The target is the MATH domain of the Arabidopsis thaliana MATH domain and coiled-coil domain-containing protein At3g58340.

Target sequence: DKKFCWEIKNFSSLNSERCHSVPVVIGDCKWRLVAFPKGYKADYLSLYLEVADFKSLPSGWRRYVKFRACIVNQLSQELSVQQETQRWFDQNAPGWGFENMLLLTELNAKDGGFLVNGQVMIVAEV

Starting minibinder sequence: MTFLEELAREEPAIVVVRDNDDPGGSVHMFFEPNPDDADAFVAEVKAAGNVTPLGEVDPSMTPEERLAKLEEALQ

All structures and outcomes described here are computational predictions, and none has been measured.

## Design 1: p.Phe3Tyr

The mutation p.Phe3Tyr ranks about the same as the starting binder, which remains the reference. Phe3, in the binder's first helix, rests against target Cys5, Val72, Met121 and Val123. Tyrosine would bring a hydroxyl to this nonpolar patch, but it cannot be placed reliably, so its contacts are unknown.

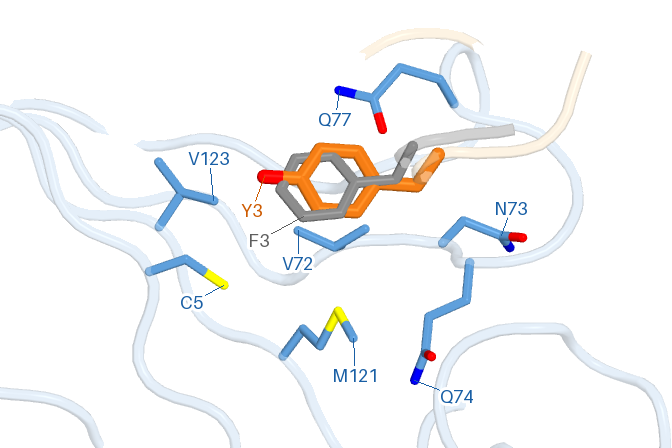
The p.Phe3Tyr site, with the old side chain in gray, the new one in orange and target residues, including Cys5, Val72, Met121 and Val123, in blue. Throughout, dashed lines are the polar contacts of just the one model drawn; some don't hold up in repeat predictions, and the text doesn't count them.

## Design 2: p.His28Met

With p.His28Met, the binder ranks far better and becomes the reference. His28, on the binder's second strand, contacts target Trp6, Ser21 and Val22 and hydrogen-bonds to the Val22 backbone. Methionine gives up that bond, keeps those neighbors and also reaches target Phe4, suggesting that this largely hydrophobic site values nonpolar contact over the hydrogen bond. Elsewhere, binder Phe3 gains a backbone hydrogen bond with target Gln74 and contact with Gln77.

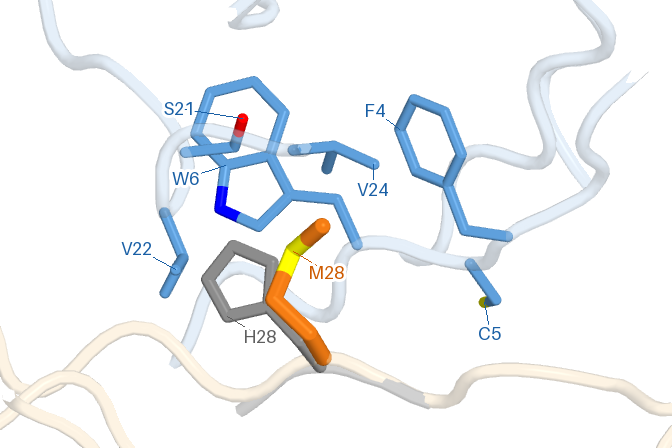
The p.His28Met mutation beside target Phe4, Trp6, Ser21 and Val22.

## Design 3: p.Ser26Asn

The loop mutation p.Ser26Asn leaves the ranking essentially unchanged and is not kept. Serine hydrogen-bonds to target Trp6, whereas asparagine lies against target Ile8 and bonds to the Lys9 backbone. Binder Val51 gains contact with target Val22, but binder Val27 loses its contact with Lys9, and binder Phe3 loses those with target Gln74 and Gln77. These gains and losses may cancel.

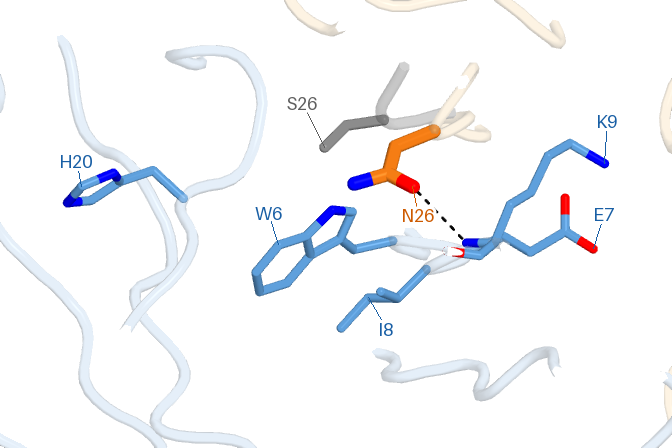
The p.Ser26Asn mutation with target Trp6, Ile8 and Lys9.

## Design 4: p.Met28Phe and p.Glu32Met

Together, p.Met28Phe and p.Glu32Met rank better, and both pass into the reference. Binder Phe28 meets the same target residues as methionine (Phe4, Trp6, Ser21 and Val22), perhaps fitting them more snugly. Binder loop position 32 has no persistent target contact before or after. In the binder's second helix, Phe41 now meets target Lys2, while Glu44 forms a salt bridge with that lysine and touches target Val25. Binder Phe3 loses its bond with target Gln74. Neither mutation can be credited alone.

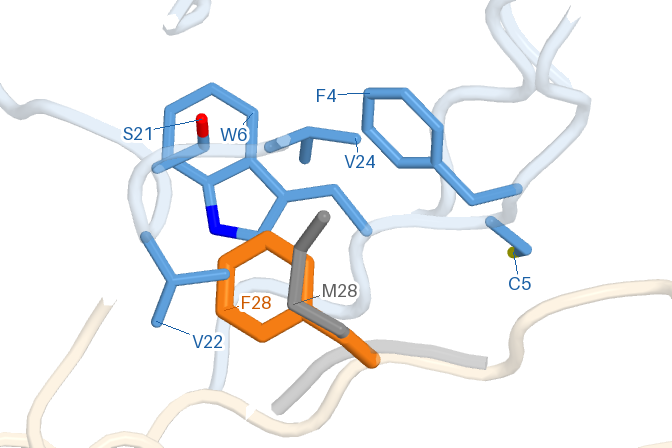
The p.Met28Phe mutation among target Phe4, Trp6, Ser21 and Val22.

## Design 5: p.Ser26Asn

Repeated on the current reference, p.Ser26Asn ranks far worse. Binder Ser26 now only grazes target residues Trp6 to Lys9, and the position of the asparagine is uncertain. The contacts do not explain the drop, but a mutation tolerated in one background can evidently be costly in another.

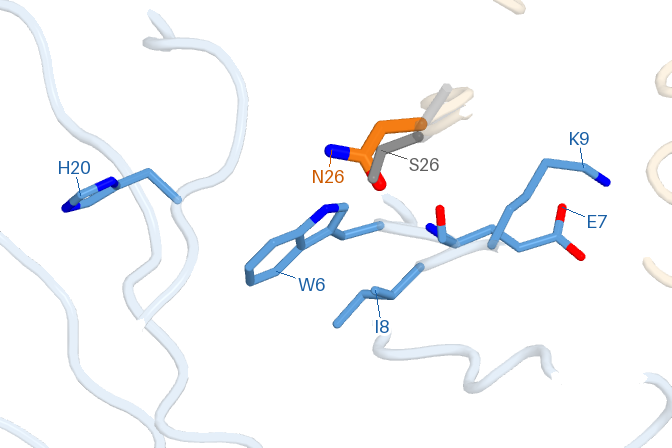
The p.Ser26Asn mutation alongside target Trp6, Glu7, Ile8 and Lys9.

## Design 6: p.Val27Gln and p.Phe28Arg

The pair p.Val27Gln and p.Phe28Arg ranks far worse and is discarded. In the reference, binder Val27 pairs its backbone with target Glu7 and leans on Lys9, while binder Phe28 occupies the site around target Phe4 and Trp6. Neither replacement is placed with confidence. Burying a charged arginine among nonpolar residues is a plausible cost, although this design does not separate the mutations.

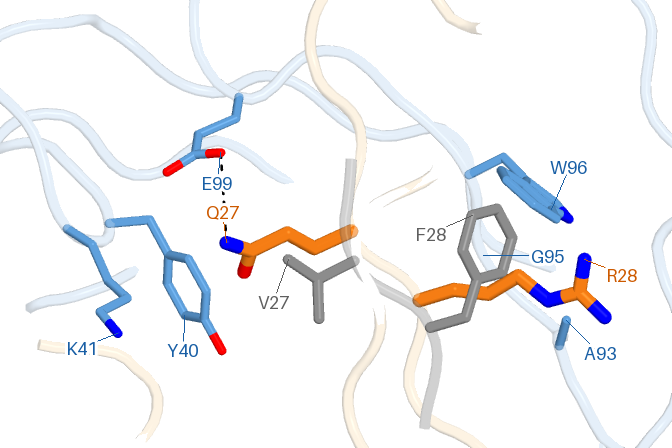
The p.Phe28Arg and p.Val27Gln mutations, with the old binder overlaid on the new pose, near target Tyr40, Lys41, Trp96 and Glu99.

## Design 7: p.Thr2Leu and p.Phe30Val

Combining p.Thr2Leu with p.Phe30Val gives a far worse ranking. Binder Phe30, on the second strand, spans target Phe4 and Val24, but the shorter valine holds only Phe4. The binder's second helix also loses contacts with target Lys2 and Val25. Binder position 2 merely brushes the target near Gln74 as either threonine or leucine, so the lost ring is the likelier cause, though it is not isolated here.

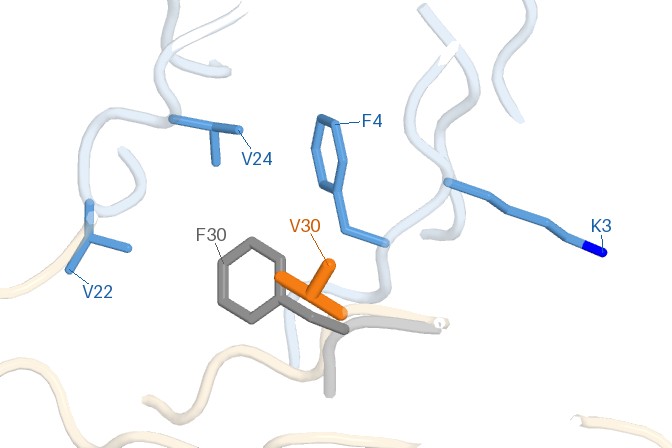
The p.Phe30Val mutation facing target Phe4 and Val24.

## Design 8: p.Val27Gln

On its own, p.Val27Gln ranks level with the reference and is not adopted. Glutamine preserves the backbone pairing with target Glu7 and the contact with Lys9, and adds a hydrogen bond to that lysine. The binder's N-terminus gains bonds to target Gln74 and Gln77, while binder Phe28 and Phe31 lose contact with target Phe4. This tolerance points to Arg28, alone or in combination, as the liability in design 6.

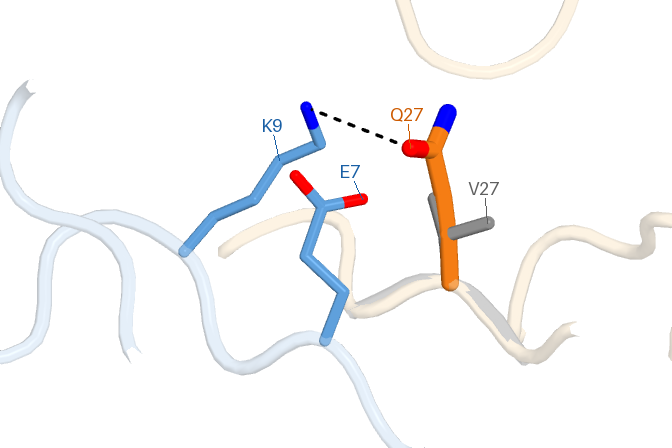
The p.Val27Gln mutation next to target Glu7 and Lys9.

## Design 9: p.Ser26Asn and p.Val27Tyr

The design carrying p.Ser26Asn and p.Val27Tyr ranks far worse. Neither new residue has a dependable position, so it is unclear whether the pairing with target Glu7 survives. Because Asn26 alone also ranks far worse on this reference, the result says little about tyrosine.

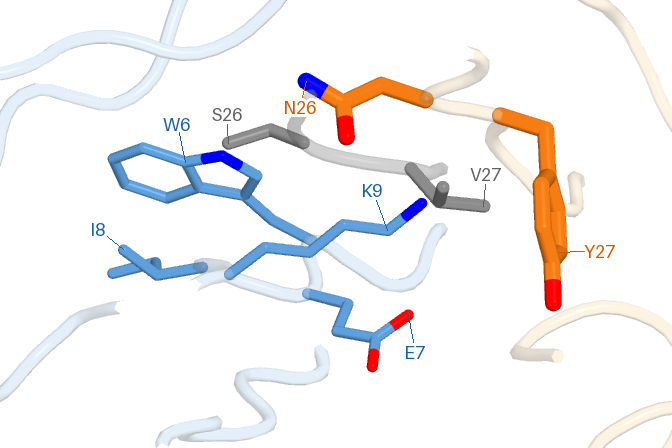
The p.Ser26Asn and p.Val27Tyr mutations along target residues Trp6 to Lys9.

## Design 10: p.Phe30Ile

With p.Phe30Ile, the ranking is far worse. Where phenylalanine lies against target Phe4 and Val24, isoleucine only skims Lys3 and Phe4, and neighboring binder Phe31 also loses its contact with Phe4. Hydrophobicity alone seems insufficient here, probably because a branched aliphatic side chain lacks the reach and flat face of the ring.

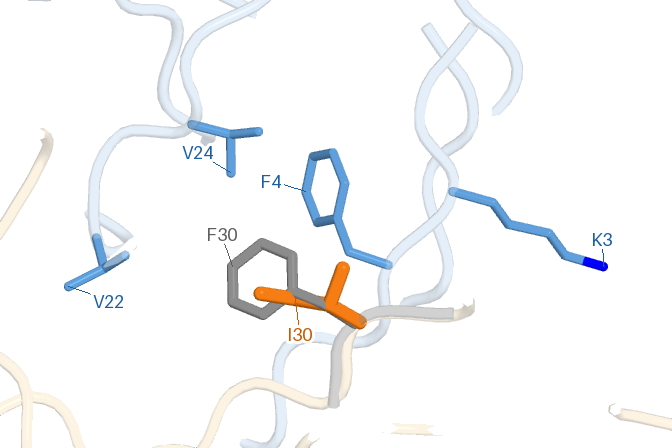
The p.Phe30Ile mutation with target Lys3, Phe4 and Val24.

## Design 11: p.Glu11Tyr

The mutation p.Glu11Tyr, in a binder loop, ranks far worse. Glutamate makes only light contact with target Lys3 in this reference, whereas tyrosine hydrogen-bonds to it. That bond may not make up for the removal of a negative charge near the lysine, or for binder Phe28 losing contact with target Phe4. The contacts do not clearly account for so large a drop.

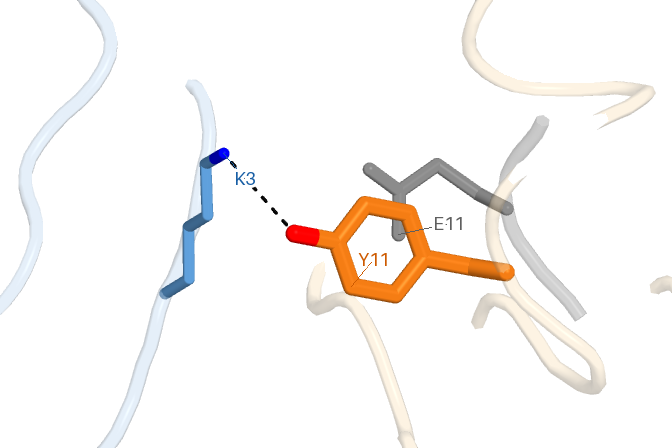
The p.Glu11Tyr mutation beside target Lys3.

## Design 12: p.Phe30Val

Tested alone, p.Phe30Val ranks far worse. Valine makes only glancing contact with target Lys3 and Phe4 and no longer engages Val24. Binder Phe28 and Phe31 both lose contact with Phe4, suggesting that the Phe30 ring helps seat the surrounding strand. This mutation is therefore enough to produce a drop like that in design 7.

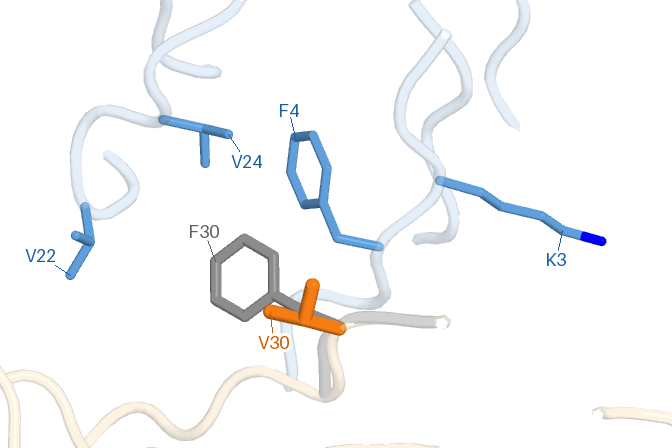
The p.Phe30Val mutation near target Lys3, Phe4, Val22 and Val24.

## Design 13: p.Phe31Ala

The second-strand mutation p.Phe31Ala ranks far worse. Alanine retains the backbone hydrogen bond with target Lys3 but lacks the ring's contacts with Lys3 and Phe4. Binder Phe28 also loses contact with Phe4, and binder Glu44 loses its salt bridge with target Lys2. Although new hydrogen bonds appear elsewhere, strand pairing apparently needs side-chain support at this position.

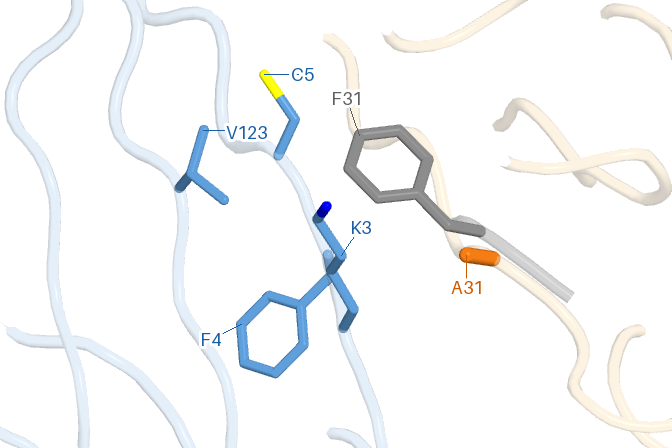
The p.Phe31Ala mutation with target Lys3, Phe4, Cys5 and Val123.

## Design 14: p.Leu74His

Introducing p.Leu74His into the binder's third helix makes the ranking far worse. Leu74 hydrogen-bonds through its backbone to target Lys9, whereas histidine bonds to and rests against target Glu7. Binder Phe3 meanwhile leaves target Cys5, Val72 and Met121 for Lys3, Arg68 and Gln82. That loss of hydrophobic contact may matter more than the local exchange.

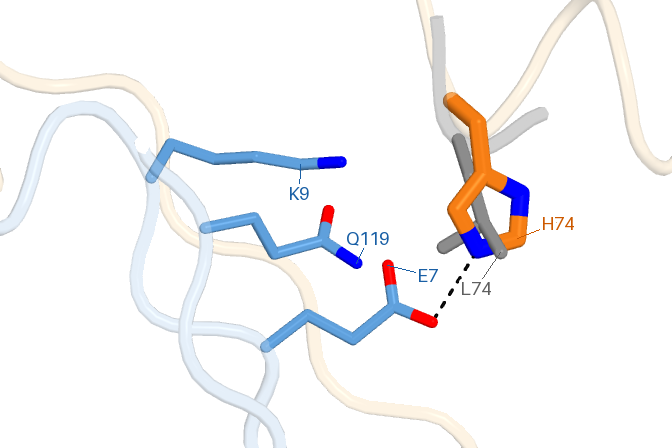
The p.Leu74His mutation near target Glu7, Lys9 and Gln119.

## Design 15: p.Gly24Asp

The mutation p.Gly24Asp ranks slightly better and is carried forward. Gly24, in a binder loop, scarcely reaches target Lys9 and Asn10. Aspartate supplies a short polar side chain that lies against Asn10 and hydrogen-bonds to it, a modest addition consistent with the small gain.

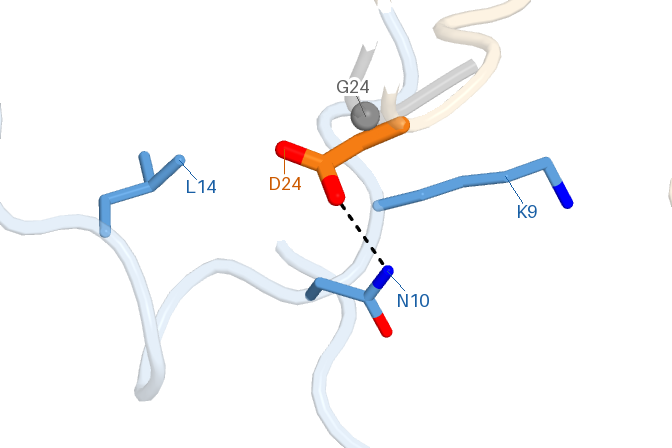
The p.Gly24Asp mutation with target Lys9, Asn10 and Leu14.

## Design 16: p.Glu6Tyr

Adding p.Glu6Tyr yields a design that ranks better and becomes the reference. Glu6, in the binder's first helix, has only marginal contact with target Gln77, whereas tyrosine settles against it. Nearby, binder Met1 forms a backbone hydrogen bond with Gln77, and binder Thr2 and Phe3 meet target Leu75 and Gln74, respectively. The broad ring may help seat the N-terminus, outweighing contacts lost with target Phe4 and Val25.

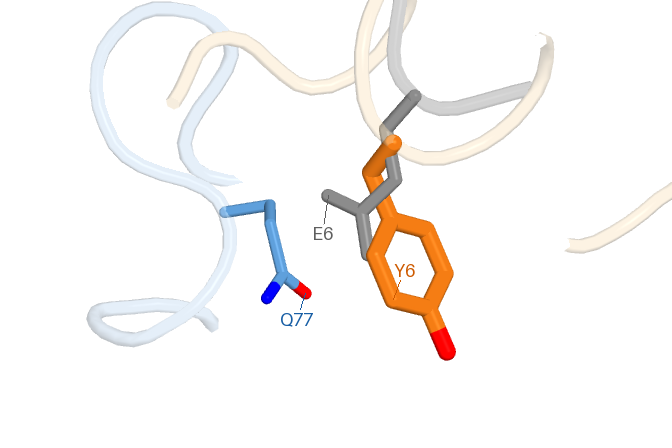
The p.Glu6Tyr mutation beside target Gln77.

## Design 17: p.Phe30Trp and p.Leu74Glu

The combination of p.Phe30Trp and p.Leu74Glu ranks far worse. It replaces both the ring that spans target Phe4 and Val24 and the residue whose backbone bonds to target Lys9, and neither substitute can be located reliably. Tryptophan may be too bulky, but both binder positions have already been sensitive to change, so either mutation could be responsible.

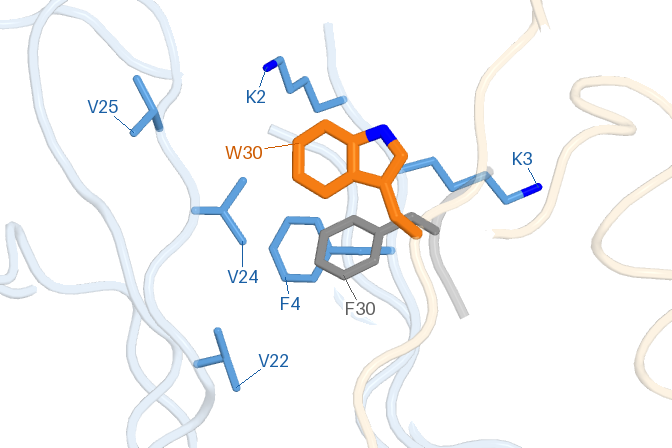
The p.Phe30Trp mutation among target Phe4, Val22, Val24 and Val25.

## Design 18: p.Phe28Thr and p.Ala48Glu

With p.Phe28Thr and p.Ala48Glu, the ranking is about the same, and the reference stands. Binder Thr28 keeps contact with target Phe4 and Val22 but not Trp6 or Ser21. Ala48, in the binder's second helix, touches target Val24 and Val25 and bonds through its backbone to Lys30, whereas glutamate makes no lasting contact. Binder Phe31 regains contact with target Phe4, but the contacts do not explain why the losses cost so little. In this pairing, at least, binder position 28 does not require a ring.

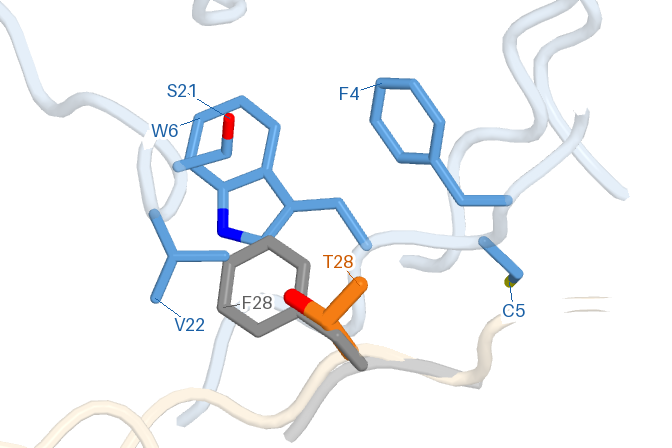
The p.Phe28Thr mutation with target Phe4, Trp6, Ser21 and Val22.

## Design 19: p.Glu11Gln

The mutation p.Glu11Gln ranks on a par with the reference and is not retained. Binder Glu11 forms a salt bridge with target Lys3 in this reference, and neutral glutamine only brushes the lysine. Binder Phe31 and Glu44 regain contact with target Phe4 and Val25, respectively. The charge thus appears dispensable, and the drop in design 11 more likely reflects the bulk or shape of tyrosine.

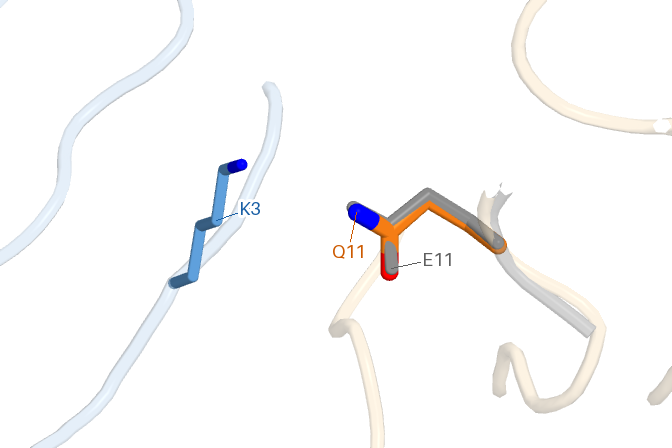
The p.Glu11Gln mutation next to target Lys3.

## The final design and what the target favors

Design 16 is the best overall. It carries p.Glu6Tyr, p.Gly24Asp, p.His28Phe and p.Glu32Met, ranks far better than the starting binder and has a confidently predicted interface.

Final sequence: MTFLEYLAREEPAIVVVRDNDDPDGSVFMFFMPNPDDADAFVAEVKAAGNVTPLGEVDPSMTPEERLAKLEEALQ

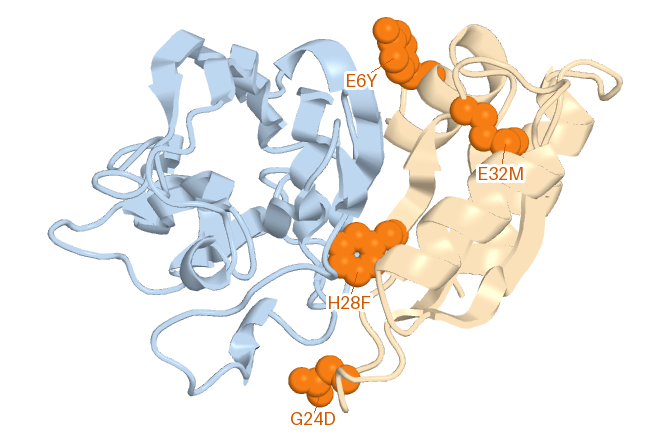
The whole final complex, with the target in pale blue, the binder in pale orange and side chains that differ from the start as orange spheres.

The predictions favor a binder that pairs a strand with the target's N-terminal strand, through backbone bonds from binder Val27, Met29 and Phe31 to target Glu7, Cys5 and Lys3. On that binder strand, they favor phenylalanine at position 30, against target Phe4 and Val24, and at position 31, against target Lys3. Binder position 28 suits an uncharged side chain that reaches target Phe4 and Val22. Methionine far outranks histidine there, while phenylalanine and threonine are both accommodated, each tested alongside another mutation.

Around this core, the modelled interface places binder Phe3 on the nonpolar patch of target Cys5, Val72, Met121 and Val123. It benefits from tyrosine at binder position 6, against target Gln77, and slightly from aspartate at binder position 24, bonded to target Asn10. Glutamine is tolerated at binder positions 11 and 27.

In the binder, the predictions disfavor valine or isoleucine at 30, alanine at 31, tyrosine at 11, histidine at 74, asparagine at 26 once Phe28 and Met32 are present, and probably arginine at 28. A new hydrogen bond does not by itself improve predicted binding, and keeping the hydrophobic contacts in place appears to matter more.